# A minibinder against an EVE domain protein

The site on this EVE domain-containing protein from Gammaproteobacteria posed a problem of mixed chemistry. Acidic and basic side chains lay close to leucine, isoleucine and proline, so an 80-residue minibinder had to cover nonpolar surface among charges that are costly to strip of water.

Target sequence: MRTIFWRVAYEDEQLGEILKSKALVLPDLSRWPIAKNKNEEKIVSELKVGHFVLMANFNPNNEIGTVKGVGKITKNDVGSVEVEWKRPIPSWSLTPNAQGGVQEWRNEGVFCFDAEPAKRYKLQALTSKLFTAHNK

Starting binder: MKLRPGWSAEQVVRDLFDFLEYFVRRHGLGPEGQEAQRMVLHVAYEVAEDDPKAYRLVDRREDEYQERFEEAARRRARAQ

Predicted starting complex, target first:
Amino acid sequence: MRTIFWRVAYEDEQLGEILKSKALVLPDLSRWPIAKNKNEEKIVSELKVGHFVLMANFNPNNEIGTVKGVGKITKNDVGSVEVEWKRPIPSWSLTPNAQGGVQEWRNEGVFCFDAEPAKRYKLQALTSKLFTAHNK
Amino acid sequence: MKLRPGWSAEQVVRDLFDFLEYFVRRHGLGPEGQEAQRMVLHVAYEVAEDDPKAYRLVDRREDEYQERFEEAARRRARAQ
């Protein structure tokens, strides 16, 4: 069974408070253009303890996904989601244009990485290093 | 990180990035500059953690420097 990774977009002004909290804050899904976006309740029901969340925004000019927060889901009691946050320093730059998934990054505020993109981005290795680091 | 009374987190962040700019001008956008950036970012995010404007400033400056470091790396690769 593989490790599950999610991309979650965020509002710039909210990121600092999110990363100081134990909470997951989803973007306003109605502001994203893809009709196949799931509603918030359904998304939360799919989050499991041990899943990882990448708080990451897409820059359409250079088509880079920049990850500024990474969370490990530690609890999900019917909409009560708790997260252990880490900040990658420096941020991670993911390249969907070269490695696939550009349409998801561009059009969906929340998505789950398929197995192949997760491997190409080396998300398992990146998150393992981040969460086994000695100091916070 | 709590600052002493009268200090501005935003101004401290600007000072940190002014130092980083000075450093990269003298040492370049290679490994030494990248290490300096990492050290500056660590301190800057800690300084800005309770000041949303300062935090946004750190985020913007990180994006700017990451783009510069990546462009410099691409130029070195083409010159080989």

Each step made one substitution in the incumbent, the best design up to that point. All structures were predicted by computer and all outcomes were calculated from their interfaces, with nothing measured.

## The charged face of helix 3

Introducing Asp63Trp into the binder decreased its predicted affinity for the target. Asp63 had formed a salt bridge with target Lys68, and the variant could not be placed reliably. A bulky, neutral indole cannot replace that charge pair, which may explain the loss.

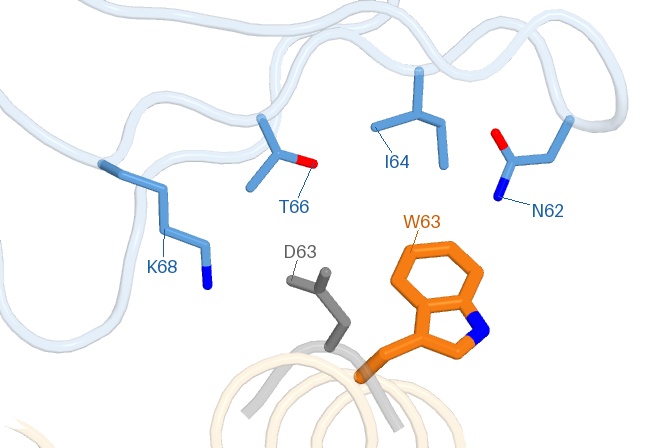
Asp63Trp beside target Asn62, Ile64, Thr66 and Lys68, with the old side chain gray, the new one orange and target residues blue. Throughout, dashed lines are the polar contacts of just the one model drawn; some don't hold up in repeat predictions, and the text doesn't count them.

For Glu62Lys, predicted binding was lower. Glu62 had paired with target Lys68 and hydrogen-bonded to both the backbone and side chain of target Ser91. The variant's position was uncertain, but reversing the charge probably turned attraction to Lys68 into repulsion.

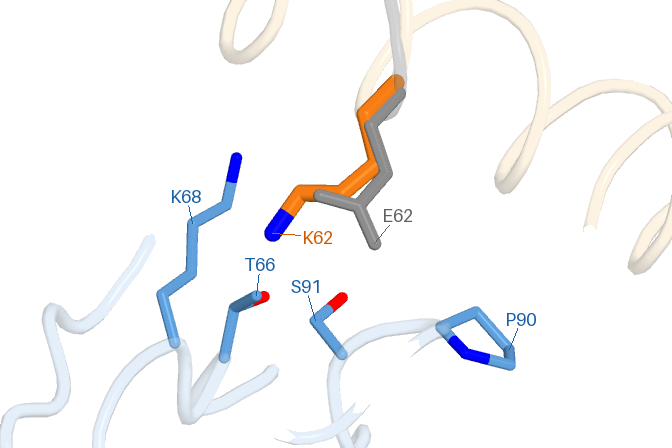
Glu62Lys, overlaid on the earlier design's pose, with target Thr66, Lys68, Pro90 and Ser91.

By the model's reckoning, the Arg56Pro variant was a weaker binder than the incumbent. Arg56 had rested against target Glu13. No dependable complex emerged with proline, which lacks a backbone amide hydrogen and may have disturbed helix 3.

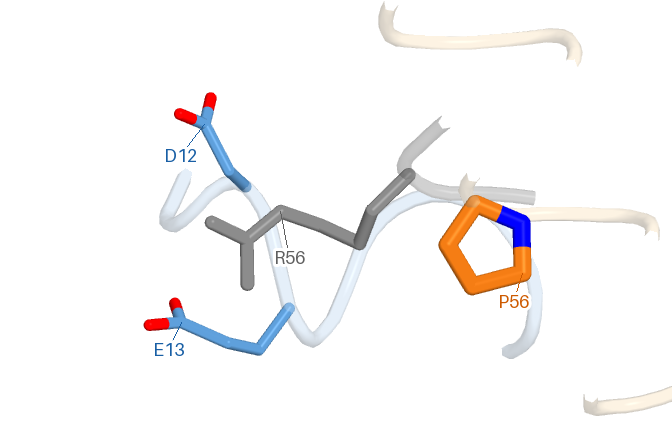
Arg56Pro with target Asp12 and Glu13.

Introducing Asp59Glu greatly decreased the computed affinity. Asp59 had held target Lys68 through a salt bridge and a backbone hydrogen bond. The variant had no well-defined placement, suggesting that a carboxylate extended by one methylene fitted poorly here.

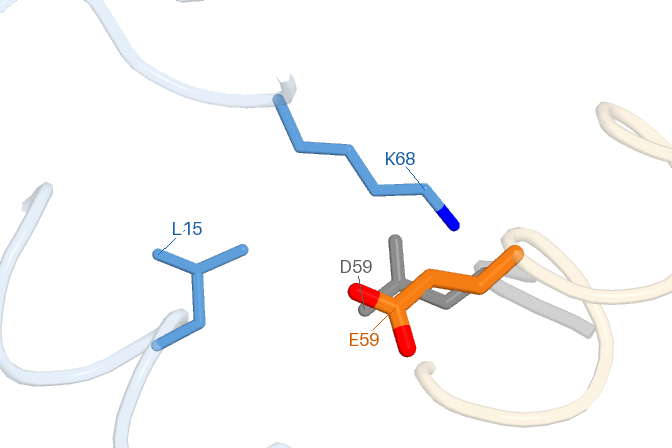
Asp59Glu with target Leu15 and Lys68.

## Along the target's Arg87 to Ser91 loop

For Tyr45Gln, modelled binding was far lower. Tyr45, on binder helix 2, had lain against target Arg87. The variant could not be positioned with confidence, plausibly because a flexible amide lacks the broad face that a ring offers arginine.

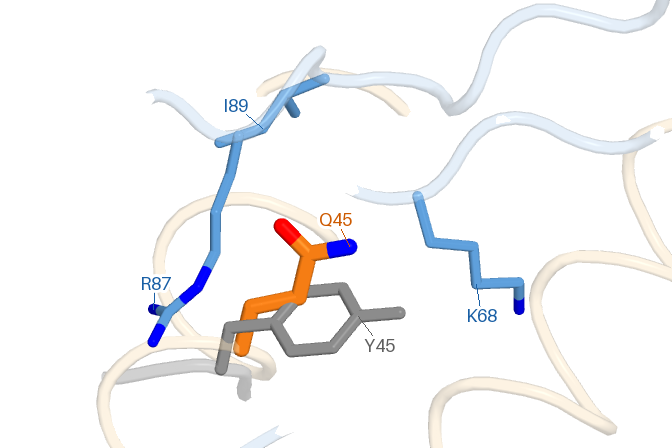
Tyr45Gln with target Lys68, Arg87 and Ile89.

The model rated the Tyr45Glu variant a far weaker binder than the incumbent. Glutamate could in principle have paired with target Arg87, yet no trustworthy arrangement was found. Opposite charge was apparently no substitute for the ring.

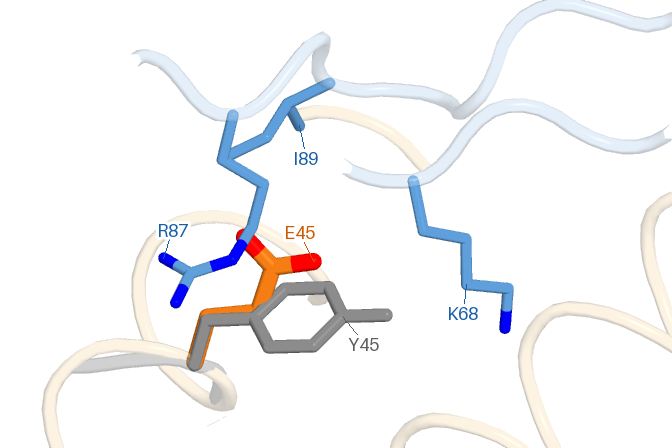
Tyr45Glu, overlaid on the earlier design's pose, with target Lys68, Arg87 and Ile89.

Introducing Gln66Met into helix 3 left predicted affinity about unchanged. Gln66 had touched target Pro90 and hydrogen-bonded to the backbone of target Ser91. Methionine simply leaned on Ser91, and binder Arg38 also lost contact with Pro90. The new packing may have offset those losses, and the starting design remained the incumbent.

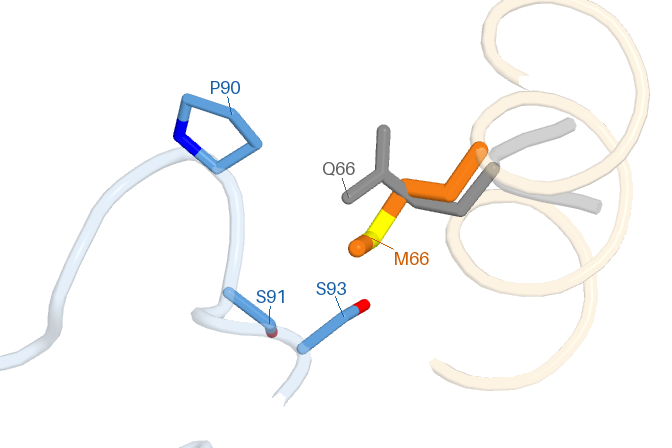
Gln66Met with target Pro90, Ser91 and Ser93.

For Tyr45Phe, predicted binding was higher, and the variant became the incumbent. The ring kept its contact with target Arg87 and added target Ile89, whose hydrocarbon surface probably suited a ring without a hydroxyl. Binder Asp59 and Glu62 both gained salt bridges to Arg87, while giving up, respectively, a backbone hydrogen bond and a salt bridge to target Lys68. Binder Tyr55 stopped packing against Arg87.

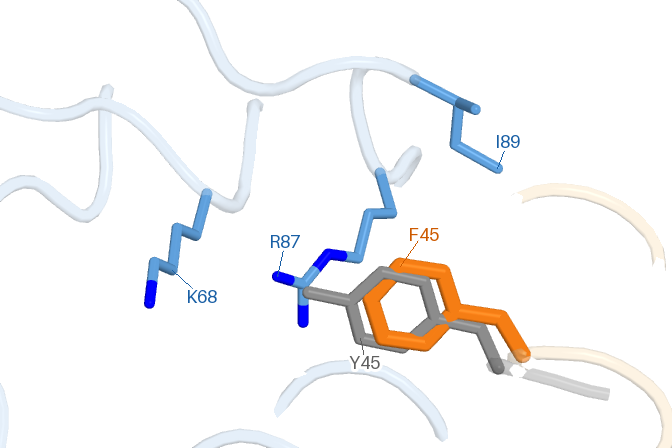
Tyr45Phe with target Lys68, Arg87 and Ile89.

By the model's reckoning, the Leu41Val variant bound far more weakly than the new incumbent. Leu41, on helix 2, had covered target Ile89 and Pro90, and the variant gave no reliable complex. Valine is shorter and branches next to the backbone, so it probably could not fill the same space.

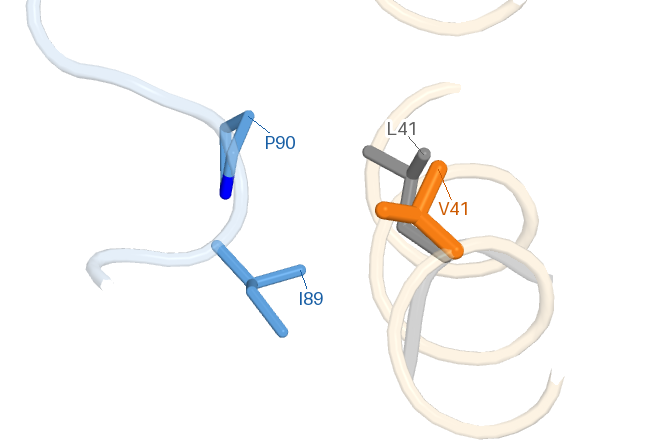
Leu41Val with target Ile89 and Pro90.

## Helix 3 against the target's helix

Introducing Asp59Met greatly increased predicted affinity, and it was carried forward with Phe45. The aspartate's salt bridges to target Lys68 and Arg87 disappeared, while methionine stayed against Lys68 and reached target Asp12. Binder Glu62 switched its salt bridge from Arg87 back to Lys68, and binder Gln66 picked up contact with target Pro90. A long neutral chain could presumably lie beside Asp12 where a carboxylate would be repelled, which would also fit the earlier glutamate result.

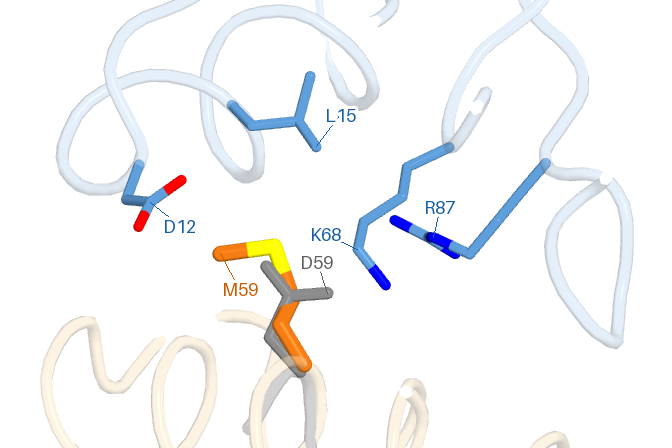
Asp59Met with target Asp12, Leu15, Lys68 and Arg87.

For Arg56Leu, computed binding was higher, and Leu56 joined the incumbent. Both side chains lay against target Asp12 and Glu13, but arginine had formed no salt bridge with either. Leucine may have covered their carbon atoms at a lower cost in flexibility and hydration. Binder Met59 also gained contact with target Leu15.

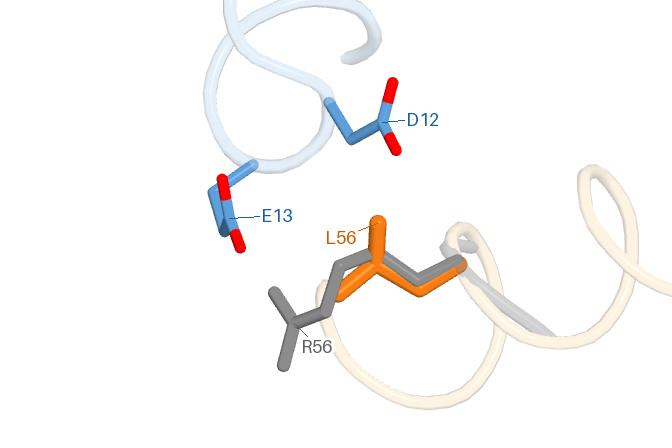
Arg56Leu with target Asp12 and Glu13.

## Helix 2 and the binder's N-terminal loop

The Phe45Gln variant was predicted to be a far weaker binder than the incumbent. Glutamine still touched target Ile89 but lost target Arg87. Binder Tyr55 lost its hydrogen bond to Arg87, and binder Glu49 its backbone hydrogen bond to target Lys20. New packing of binder Met59 on target Tyr10 and a hydrogen bond from binder Glu62 to target Ser91 did not compensate, again pointing to a need for the ring.

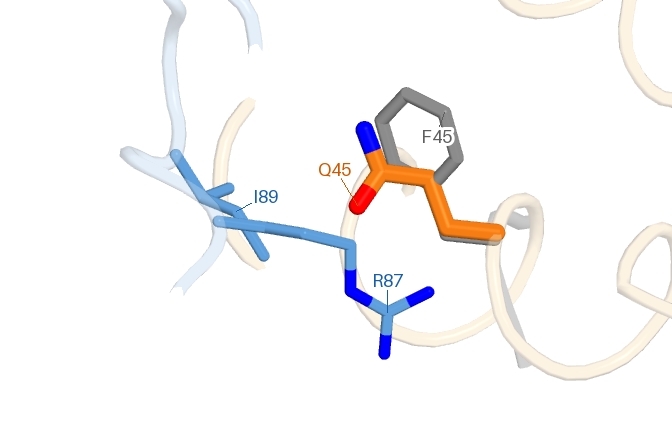
Phe45Gln with target Arg87 and Ile89.

Introducing Arg4Pro left the modelled affinity essentially unchanged, and it was not kept. Neither residue made a lasting contact with the target from this binder loop. Loops also generally accommodate proline more easily than helices do.

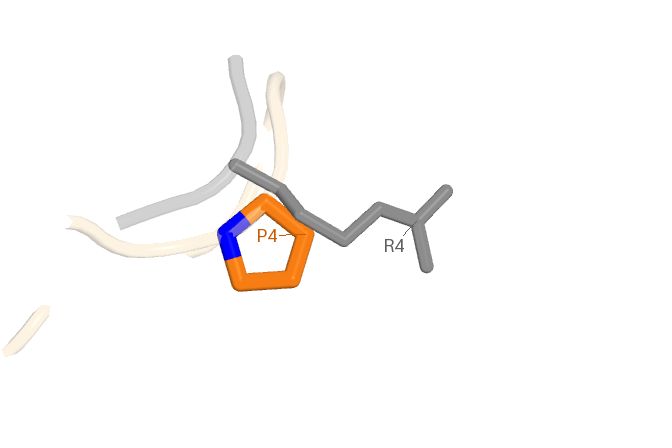
Arg4Pro, with no target residue near enough to be drawn.

For His42Ile, predicted binding was steady, so the incumbent kept histidine. Both side chains met target Ile89 from helix 2, and making that contact more hydrophobic brought no evident benefit.

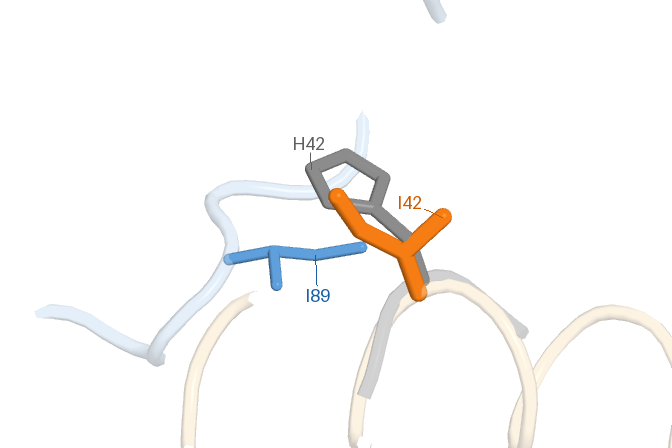
His42Ile with target Ile89.

## Leucine contacts on helices 3 and 2

By the model's reckoning, the Leu56Gln variant was a weaker binder than the incumbent. Glutamine remained against target Asp12 and Glu13. Binder Met59 gained a backbone hydrogen bond to target Lys68 but lost target Leu15, and the backbone hydrogen bond between binder Glu49 and target Lys20 disappeared. Together with the arginine comparison, this suggested that a nonpolar residue at 56 helped seat Met59.

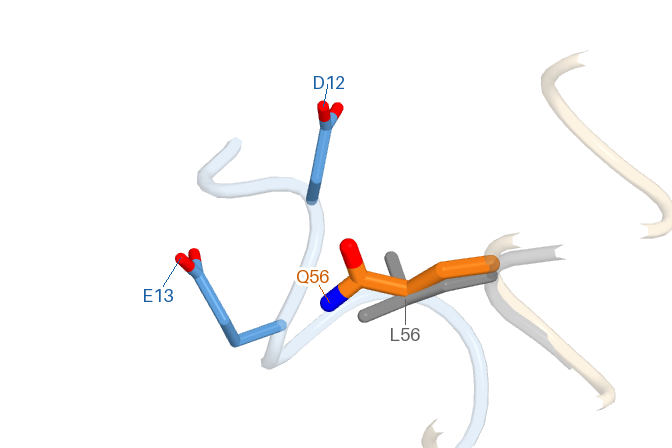
Leu56Gln with target Asp12 and Glu13.

Introducing Leu41Phe decreased predicted affinity. Whereas leucine had fitted against target Ile89 and Pro90, the ring only grazed Ile89. Binder Glu62 gained a hydrogen bond to target Ser91, but binder Glu49 lost its backbone bond to target Lys20. With valine also disfavored, shape appeared to matter here beyond hydrophobicity alone.

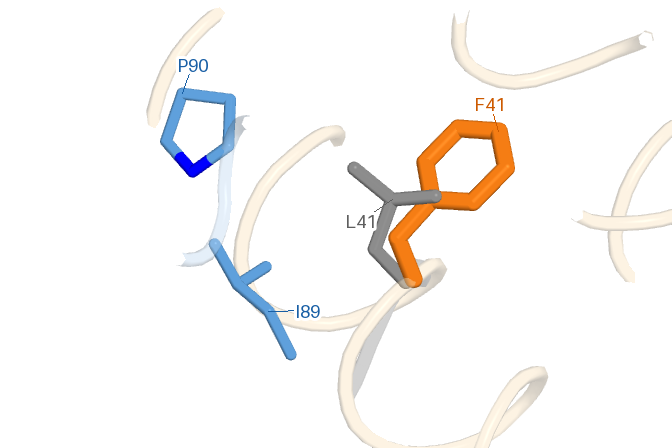
Leu41Phe with target Ile89 and Pro90.

## The whole interface

The best design overall carried Tyr45Phe, Arg56Leu and Asp59Met. It was predicted to bind far better than the start, and its interface was modelled with confidence.

Final binder: MKLRPGWSAEQVVRDLFDFLEYFVRRHGLGPEGQEAQRMVLHVAFEVAEDDPKAYLLVMRREDEYQERFEEAARRRARAQ

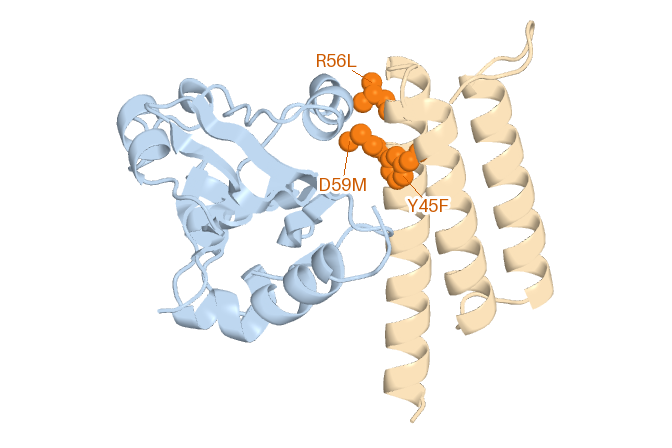
The final complex, with the target pale blue, the binder pale orange and side chains that differ from the start as orange spheres.

The predictions favored well-fitted nonpolar side chains on two patches. Against the target's loop, binder helix 2 did best with leucine at 41, on Ile89 and Pro90, and phenylalanine at 45, on Arg87 and Ile89. Helix 3 did best with leucine at 56, on target Asp12 and Glu13, and methionine at 59, among target Asp12, Leu15 and Lys68. A charged target residue therefore did not always call for an opposite charge.

Around these patches, the predictions favored keeping binder Glu62 and Asp63 paired with target Lys68. Binder Glu49 and Asp50 engaged target Lys20, and binder Tyr55 and Glu70 hydrogen-bonded to target Arg87 and Ser93 respectively, though none of those four was varied. Binder positions 4, 42 and 66 each tolerated the one alternative tried. The computed results argued against valine or phenylalanine at 41, losing the ring at 45, proline or a polar side chain at 56, an acid at 59, a positive charge at 62 and tryptophan at 63.